# Changes to an antibody Fv against an HTH domain-containing protein from Cytophagales

Target, the HTH domain-containing protein: MEKYITRLAVVDKMIRRKATGSPKELSQKLQISESTVFRLMRTLKANMGLKIEWSAKHHSYVYTSDSQKFNLDRLILSSEE

Starting Fv, numbered sequentially along each chain: VH: QVQLVQSGAEVKKPGASVKVSCKASGYTITSYFIHWVRQAPGQGLEWIGEFYASTGNKNYNEKFKSKATMTVDTSTNTAYMELSSLRSEDTAVYYCASGGLGLILLAMAYWGQGTLVTVSS VL: DIQMTQSPSSLSASVGDRVTITCSASSSVDSVYWYQQKPGKAPKLLIYDASNLESGVPSRFSGSGSGTDYTFTISSLQPEDIATYYCQQDLDTPWTFGQGTKVEIK

Computed backbone of the complex, before any changes:
Amino acid sequence: MEKYITRLAVVDKMIRRKATGSPKELSQKLQISESTVFRLMRTLKANMGLKIEWSAKHHSYVYTSDSQKFNLDRLILSSEE
Amino acid sequence: QVQLVQSGAEVKKPGASVKVSCKASGYTITSYFIHWVRQAPGQGLEWIGEFYASTGNKNYNEKFKSKATMTVDTSTNTAYMELSSLRSEDTAVYYCASGGLGLILLAMAYWGQGTLVTVSS
Amino acid sequence: DIQMTQSPSSLSASVGDRVTITCSASSSVDSVYWYQQKPGKAPKLLIYDASNLESGVPSRFSGSGSGTDYTFTISSLQPEDIATYYCQQDLDTPWTFGQGTKVEIK
């Protein structure tokens, strides 16, 4: 759990800096499986409500909206429903 | 393991340019942010900029945007920083640094030994 | 730009003393890194994400804090801990360091 939350924060910063690479490339950098990368992305998109799309121009996932921001409190609160 | 080896000390006159190299081993440099940090004599650390070569993403500290130019030669796994129009206040040790793997990906986890650039008349 | 202010600028302590360094950000940041720079050497990462020790870092080093206020502690100062310590914010460019805290032995 502790490592998963730290990984979420790292992925958020990589998306903001437009430097994630592909899911395979990101999995190699983070030393995790691609399935864990997809789980982290789903947590950001679904559980935390962040708008993320692939950008061929940047060779990275990017945020497409600033209306929602990374916030671990949203992850905790989302489990109450 | 990961090692960053920088080029040797340089002595330059005001108005000249210098190009500092940072050769990486133990990983592929283009897959990580490579940072440049300076430290003037007796002073603290000052971030110059970062370069992520696989996507071409560069971010400069605005203070250094007209002074420093960062490049990467992927064939030699080497990062470079060129400083132009040198002045005496550019005298400093210049470090390259990179992220690690896993949880330290975004940290400045590995550092070169530093390159002293001295600018004097 | 996010400014990082360390306190104190320098300190002198005896072997075995508890040493505490603070780092205050001009606005809320996600976390901080802590670096050790021994005389004549490059900086070395000690702590990432405010409280996590890098591999091989002795357990006498610790970090805590959130938002604008962060603390770095050496629980029992050793002679090899003579260094300057820097915090660095991890939220936004330009990446900024504290001005450094020089730690010396009495």
């Amino acid at each position: 759990m502790e490592k998963y939350i730290t990984r979420l924060a790292v992925v958020d910063k990589m998306i903001r800096r437009k430097a994630t690479g592909s899911p395979k490339e990101l999995s190699q950098k983070l030393q995790i499986s691609e399935s864990t990368v997809f789980r982290l992305m789903r947590t950001l998109k679904a559980n935390m409500g962040l708008k993320i799309e692939w950008s061929a121009k940047h060779h990275s996932y990017v945020y497409t909206s600033d209306s929602q921001k990374f916030n671990l409190d949203r992850l905790i609160l989302s489990s109450e429903e | 393991q990961v090692q960053l080896v920088q080029s040797g000390a340089e002595v330059k006159k005001p108005g000249a340019s210098v190009k500092v190299s940072c050769k990486a081993s133990g990983y592929t440099i283009t897959s990580y942010f490579i940072h440049w940090v300076r430290q003037a004599p007796g002073q603290g650390l000052e971030w110059i900029g970062e370069f992520y070569a696989s996507t071409g993403n560069k971010n400069y500290n605005e203070k250094f945007k007209s002074k420093a130019t960062m490049t990467v030669d992927t064939s030699t796994n080497t990062a470079y920083m060129e400083l132009s129009s040198l002045r005496s206040e550019d005298t400093a040790v210049y470090y390259c640094a990179s992220g690690g793997l896993g949880l330290i990906l975004l940290a400045m986890a590995y550092w070169g030994q530093g390159t002293l650039v001295t600018v004097s008349s | 730009d996010i400014q990082m202010t360390q306190s104190p600028s320098s300190l002198s302590a005896s072997v075995g003393d508890r040493v505490t360094i603070t780092c205050s950000a001009s606005s809320s940041v996600d976390s901080v890194y802590w670096y050790q720079q021994k005389p004549g050497k490059a900086p070395k990462l000690l702590i990432y994400d405010a409280s996590n020790l890098e591999s091989g870092v002795p357990s006498r080093f610790s970090g805590s804090g959130s938002g604008t206020d962060y603390t770095f502690t050496i629980s029992s100062l050793q002679p090899e801990d003579i260094a300057t310590y820097y915090c660095q914010q991890d939220l936004d460019t330009p990446w900024t360091f504290g001005q450094g805290t020089k730690v010396e032995i009495k």

All structures were modelled, and each gain, loss or preservation of binding was a prediction rather than a measurement.

## Round 1: Heavy-chain L101H

Heavy-chain L101, in CDR-H3, lay against Q31 in a target loop. Changing it to histidine was predicted to leave binding about the same, so the starting design remained the current lead.

The histidine kept the Q31 contact, although heavy-chain S31 lost its backbone hydrogen bond to target K29. Beside a polar glutamine, a polar ring apparently served as well as a hydrocarbon branch.

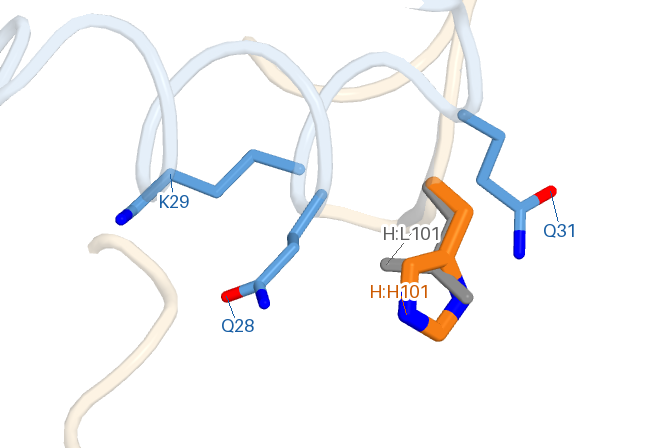
Heavy-chain L101H is shown near target Q28, K29 and Q31, with the old side chain in gray, the new one in orange and target residues in blue. In every panel, a dashed line is a polar contact in that particular model; the text counts only contacts that most of the models share.

## Round 2: Heavy-chain Y52Q

In CDR-H2, heavy-chain Y52 touched target A19 and K29, hydrogen bonding to K29 and to the A19 backbone. With glutamine in its place, predicted affinity hardly moved, and the change was set aside.

Glutamine preserved the bond to A19 but gave up the K29 contacts, and light-chain D49 lost its hydrogen bond to target T6. New contacts from heavy-chain T55 to target A19 and heavy-chain L106 to target R17 may have compensated.

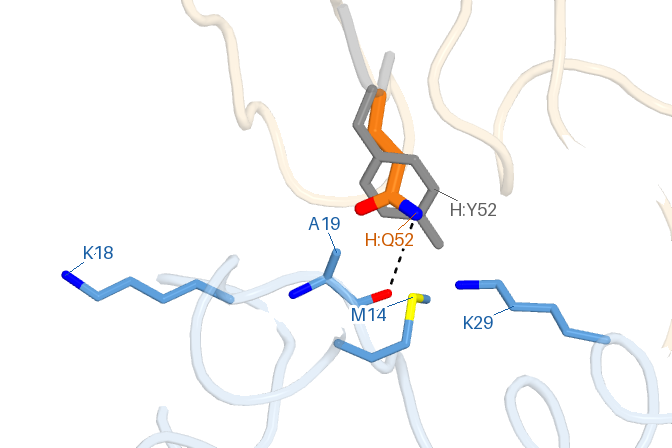
Heavy-chain Y52Q is shown with target M14, K18, A19 and K29.

## Round 3: Heavy-chain T55N

Heavy-chain T55, also in CDR-H2, only grazed target K18, H58 and H59. The change to asparagine was predicted to improve binding, and this design became the current lead.

N55 formed hydrogen bonds with the backbone of target K18 and H58. An asparagine amide reaches farther than a threonine hydroxyl and can both donate and accept hydrogen bonds, which probably let it engage backbone groups that threonine had merely approached.

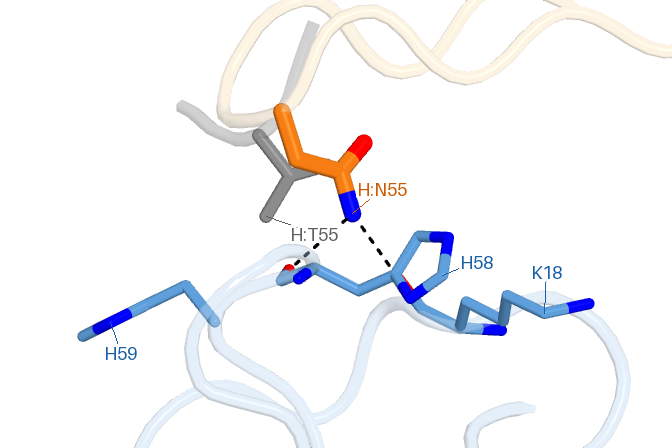
Heavy-chain T55N is shown with target K18, H58 and H59.

## Round 4: Light-chain S31T

Light-chain S31, in CDR-L1, had no consistent contact with the target. Computed binding went up when it became threonine, and the change joined the current lead.

T31 itself only brushed target K13, but its surroundings shifted. Light-chain D90 gained salt bridges to target K13 and R17, while light-chain D30 no longer sat close to the like-charged target D12 and lost its packing against K13. The benefit was probably indirect, with the branched side chain favoring a better arrangement of nearby charges.

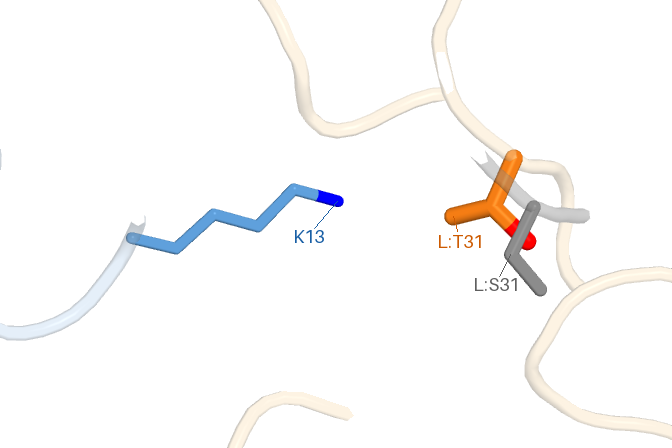
Light-chain S31T is shown with target K13.

## Round 5: Heavy-chain L105V and light-chain W95Y

Heavy-chain L105, in CDR-H3, rested against target V10, M14 and K29, and light-chain W95, in CDR-L3, lay against target R17. With valine and tyrosine at these respective positions, the design was expected to be a stronger binder. Both changes were carried forward.

The shorter V105 only skimmed target V10, M14, K29 and L30. Y95 kept an aromatic ring against R17 and added a hydrogen bond to it. Light-chain D90 also gained a backbone hydrogen bond to R17, and light-chain D30 regained its packing against target K13. Fuller engagement of the arginine was a plausible explanation, but neither change was tested alone, so neither could take the credit.

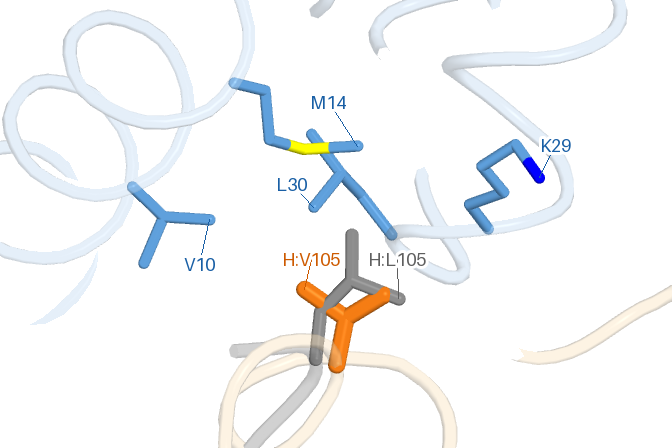
Heavy-chain L105V is shown with target V10, M14, K29 and L30.

## Round 6: Heavy-chain G102R and light-chain Y95F

Heavy-chain G102, in CDR-H3, made a backbone-to-backbone hydrogen bond with target K29, while light-chain Y95 touched and hydrogen bonded to target R17. Changing the glycine to arginine and the tyrosine to phenylalanine was predicted to impair binding severely. The current lead stood.

R102 lost the backbone bond and scarcely reached K29. Its neighbors also let go, heavy-chain L101 from target K29 and Q31, and heavy-chain L103 from target T6. F95 stayed against R17 but had no hydroxyl to bond with it. A side chain at 102 may have disturbed the loop, though the two changes could not be weighed separately.

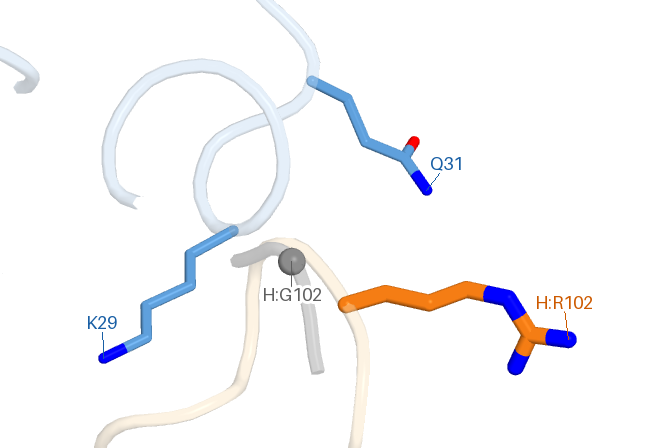
Heavy-chain G102R is shown with target K29 and Q31, the old binder laid onto the new pose.

## Round 7: Heavy-chain L106F

Heavy-chain L106, in CDR-H3, nestled against V10, K13, M14 and R17 along one face of a target helix. Predicted affinity decreased sharply with phenylalanine, and the leucine was retained.

F106 touched the same residues, but light-chain D30 and D90 lost their packing against target K13, and light-chain D49 lost its hydrogen bond to target T6. The larger, rigid ring probably fitted the site poorly and hindered the light chain's approach to the helix.

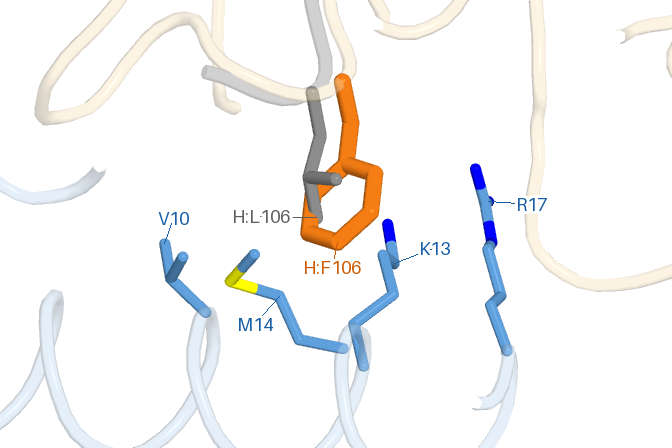
Heavy-chain L106F is shown with target V10, K13, M14 and R17.

## Round 8: Light-chain D49T

Light-chain D49, in CDR-L2, lay against target T6 and hydrogen bonded to it. Threonine was expected to preserve affinity, and the current lead was left as it was.

T49 kept the contact without the hydrogen bond, and heavy-chain V105 settled against target M14. The bond to T6 therefore seemed dispensable, at least with another small polar residue in place.

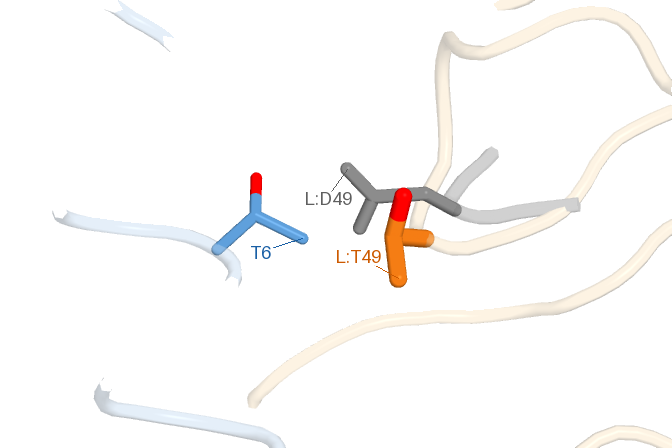
Light-chain D49T is shown with target T6.

## Round 9: Heavy-chain S54H

Heavy-chain S54, in CDR-H2, made only glancing contact with target K29. Histidine at this position was expected to enhance affinity, and the variant took over as the current lead.

H54 hydrogen bonded to the backbone of target A19 and G21 and lay against A19 and K29. Heavy-chain S31 also formed a backbone hydrogen bond to K29. The imidazole probably bridged a gap that serine was too short to cross, offering both a flat packing surface and polar atoms for the target loop.

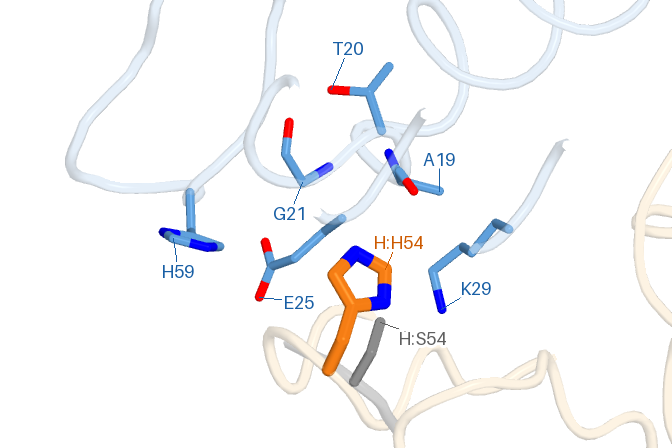
Heavy-chain S54H is shown with target A19, T20, G21, E25, K29 and H59.

## Round 10: Heavy-chain S31D

Heavy-chain S31, in CDR-H1, engaged target K29 through a backbone hydrogen bond. Computed binding held steady with aspartate, and the change was not adopted.

D31 made the same bond and formed no salt bridge with the lysine. Because the interaction used the backbone, the side chain probably mattered little, and a nearby opposite charge brought no evident advantage.

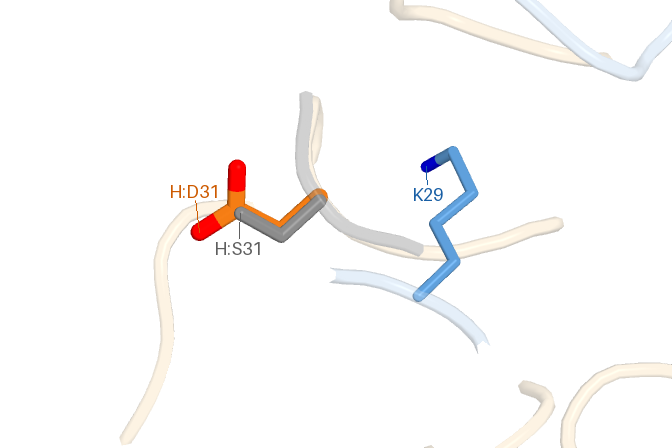
Heavy-chain S31D is shown with target K29.

## Round 11: Heavy-chain S31D and Y52F

Heavy-chain S31D, at the backbone contact with target K29, was paired with heavy-chain Y52F. In the current lead, Y52 rested against target R17 and A19. The pair was predicted to bind about as well as the current lead and was not carried forward.

Both positions kept their contacts. The tyrosine hydroxyl had no steady hydrogen bond to the target in this setting, which likely explained why it could be spared.

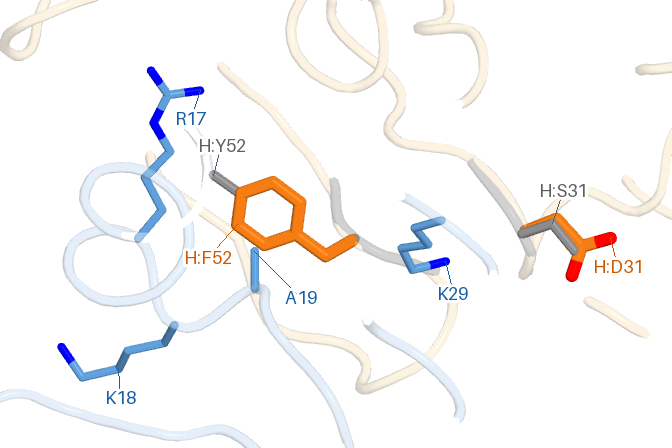
Heavy-chain Y52F and S31D are shown with target R17, K18, A19 and K29.

## Round 12: Heavy-chain E50A

Heavy-chain E50, in CDR-H2, formed a salt bridge with target R17. The alanine variant was expected to be a much weaker binder, so the glutamate stayed.

A50 made no lasting target contact, and the pose shifted. Heavy-chain F33 came away from target M14 and K29, and heavy-chain Y52 from R17. The salt bridge appeared to do more than balance a charge, also holding the heavy chain where its aromatic residues could meet the target.

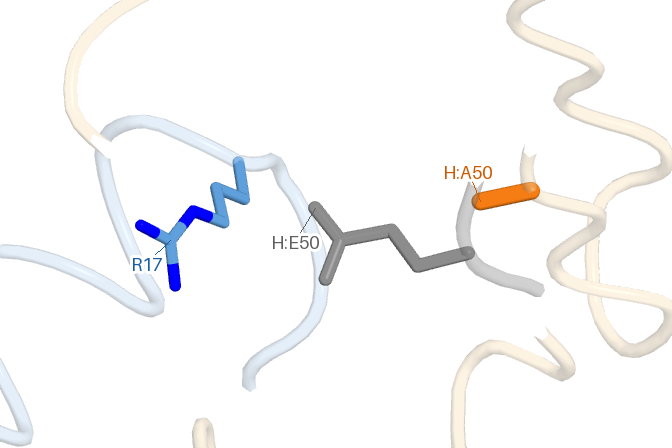
Heavy-chain E50A is shown with target R17.

## Round 13: Heavy-chain G102V

Heavy-chain G102, whose backbone bonded to that of target K29, was changed to valine. Computed binding went down steeply, and the current lead was kept.

V102 touched target Q31 but lost the backbone bond. Heavy-chain F33 moved from target M14 and K29 to R17, while heavy-chain Y52 left R17 and hydrogen bonded to K29. Since the bond had also vanished with arginine at 102, it probably required a close approach or a backbone conformation that glycine allowed most easily.

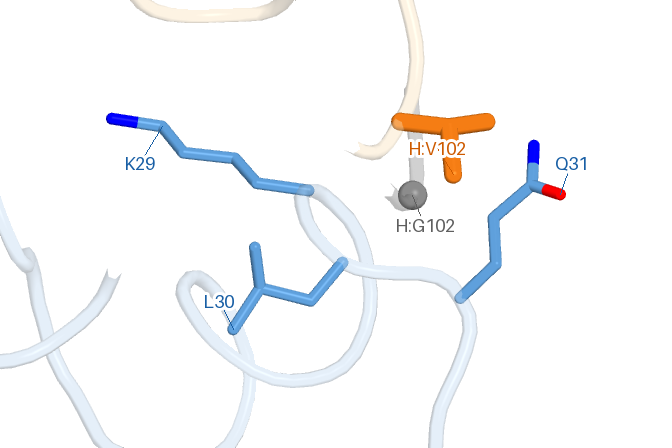
Heavy-chain G102V is shown with target K29, L30 and Q31.

## Round 14: Heavy-chain Y52F and light-chain A50T

Heavy-chain Y52F, beside target R17 and A19, was combined with light-chain A50T, at a CDR-L2 position with no regular target contact. Predicted affinity was essentially unchanged, and neither change was kept.

F52 held the same contacts as tyrosine, and T50 remained clear of the target. Together with the earlier glutamine variant, this suggested that heavy-chain position 52 was fairly permissive.

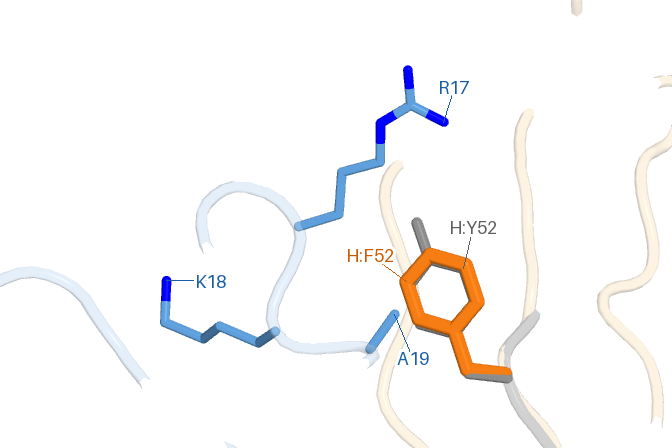
Heavy-chain Y52F is shown with target R17, K18 and A19.

## Round 15: Heavy-chain S31D and L101G

Heavy-chain S31D, at the backbone bond to target K29, was joined by heavy-chain L101G, which removed a side chain lying against target K29 and Q31. The combination was expected to reduce affinity and did not replace the current lead.

G101 made only faint contact with those residues, and D31 lost the backbone bond. S31D alone had been neutral on the same lead, which pointed to L101G, at least in this pairing. As histidine had been tolerated at 101, the position seemed to need some bulk rather than leucine specifically.

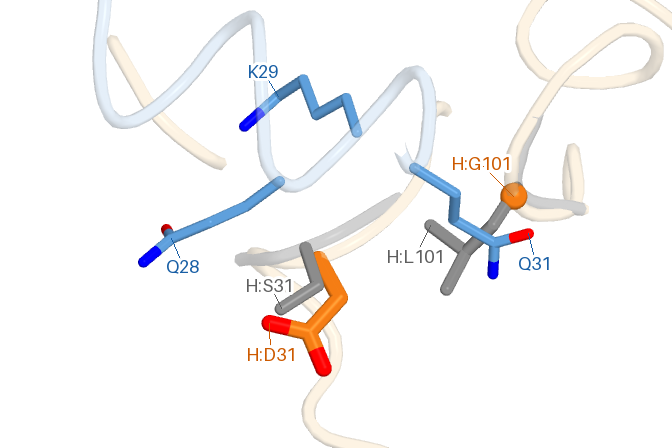
Heavy-chain L101G and S31D are shown with target Q28, K29 and Q31.

## Round 16: Heavy-chain F33W

Heavy-chain F33, in CDR-H1, sat against target M14, A19 and K29. Enlarging it to tryptophan was predicted to impair binding, so the phenylalanine remained.

W33 touched R17 and A19, giving up M14 and K29. Heavy-chain Y52 moved from R17 to touch and hydrogen bond with K29, and heavy-chain H54 lost its packing against A19 while gaining a hydrogen bond to target E25. The indole was probably too large for the phenylalanine's place, and the new hydrogen bonds did not appear to repay the rearrangement.

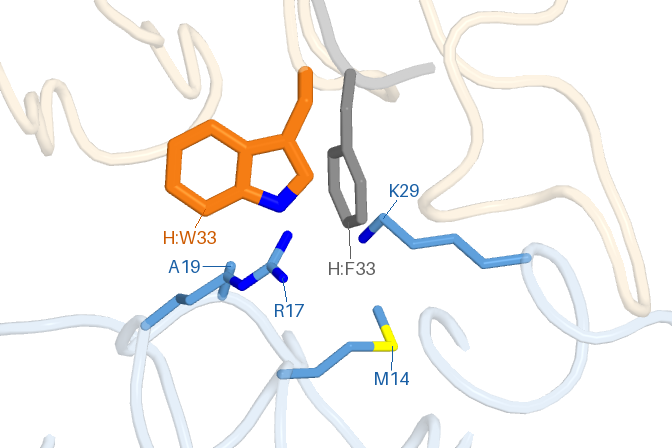
Heavy-chain F33W is shown with target M14, R17, A19 and K29.

## Round 17: Heavy-chain L103Y

Heavy-chain L103, in CDR-H3, leaned on K3 and T6 near the start of the target's first helix. Tyrosine was expected to give a binder of similar strength, and the current lead stayed in place.

Y103 kept those contacts and also reached target R7. The site evidently had room for a ring, but the added contact may have been too exposed to contribute much.

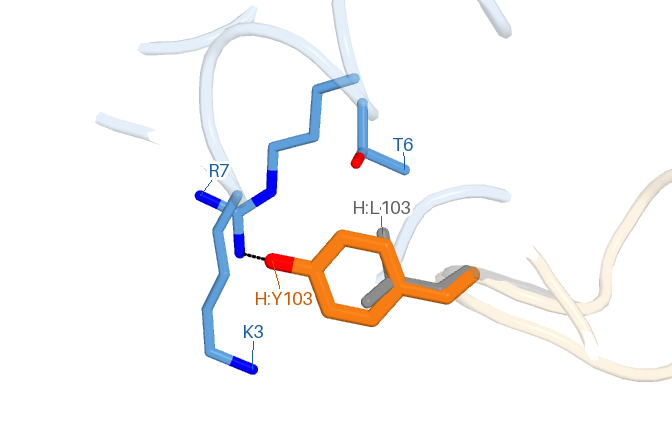
Heavy-chain L103Y is shown with target K3, T6 and R7.

## Round 18: Light-chain D30H and D49L

Light-chain D30, in CDR-L1, formed a salt bridge with target K13, and light-chain D49 hydrogen bonded to target T6. With histidine at 30 and leucine at 49, predicted affinity decreased, and both changes were dropped.

H30 lay against target F70, and L49 against target T6 and V10. Heavy-chain L103, heavy-chain V105 and light-chain D90 gained contacts with target R7, M14 and R17, respectively. This extra packing apparently did not make up for the lost polar interactions. The neutral D49T result made the K13 salt bridge the likelier cause, but leucine at 49 was never tested alone.

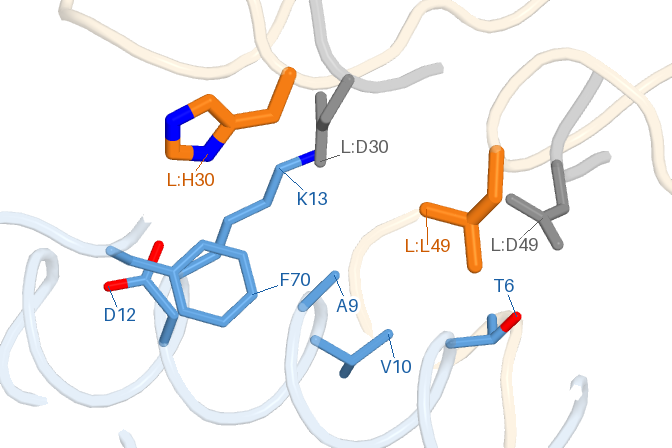
Light-chain D49L and D30H are shown with target T6, A9, V10, D12, K13 and F70.

## The resulting design

The best design was the lead from round 9, carrying heavy-chain S54H, T55N and L105V and light-chain S31T and W95Y. It was predicted to bind far better than the starting Fv, and its interface was modelled with confidence.

Final Fv: VH: QVQLVQSGAEVKKPGASVKVSCKASGYTITSYFIHWVRQAPGQGLEWIGEFYAHNGNKNYNEKFKSKATMTVDTSTNTAYMELSSLRSEDTAVYYCASGGLGLIVLAMAYWGQGTLVTVSS VL: DIQMTQSPSSLSASVGDRVTITCSASSSVDTVYWYQQKPGKAPKLLIYDASNLESGVPSRFSGSGSGTDYTFTISSLQPEDIATYYCQQDLDTPYTFGQGTKVEIK

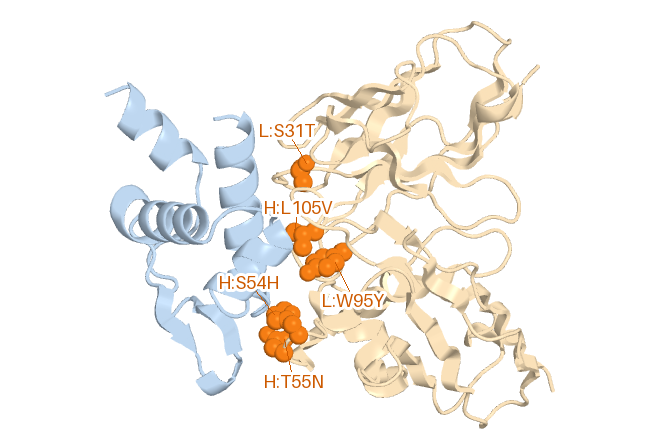
The whole final complex is shown with the target in pale blue, the binder in pale orange and the side chains that differ from the start as orange spheres.

## What the predictions favored for this target

The predictions favored acidic partners for the target's basic helix. Target R17 was central, paired with heavy-chain E50 and light-chain D90 and flanked by light-chain Y95, which offered both a ring and a hydroxyl. Light-chain D30 and D90 paired with target K13, and light-chain D92 with target R16. Threonine was preferred to serine at light-chain 31, apparently for its effect on its neighbors.

Around target K18 to G21, H58 and H59, the models favored polar side chains long enough to bond with the backbone, namely heavy-chain H54 and N55, alongside N57. The nonpolar contacts called for a close match in size: leucine at heavy-chain 106 against target V10, K13, M14 and R17, and phenylalanine at heavy-chain 33 against target M14, A19 and K29. The K29 backbone was best met by glycine at heavy-chain 102, with a substantial side chain beside it at 101.

Heavy-chain 31, 52 and 103 tolerated the alternatives tried, as did light-chain 49 with threonine, without a predicted gain. The predictions argued against removing the heavy-chain E50 charge, stripping light-chain D30 and D49 of their charges together, adding a side chain at heavy-chain 102, and placing larger rings at heavy-chain 33 or 106.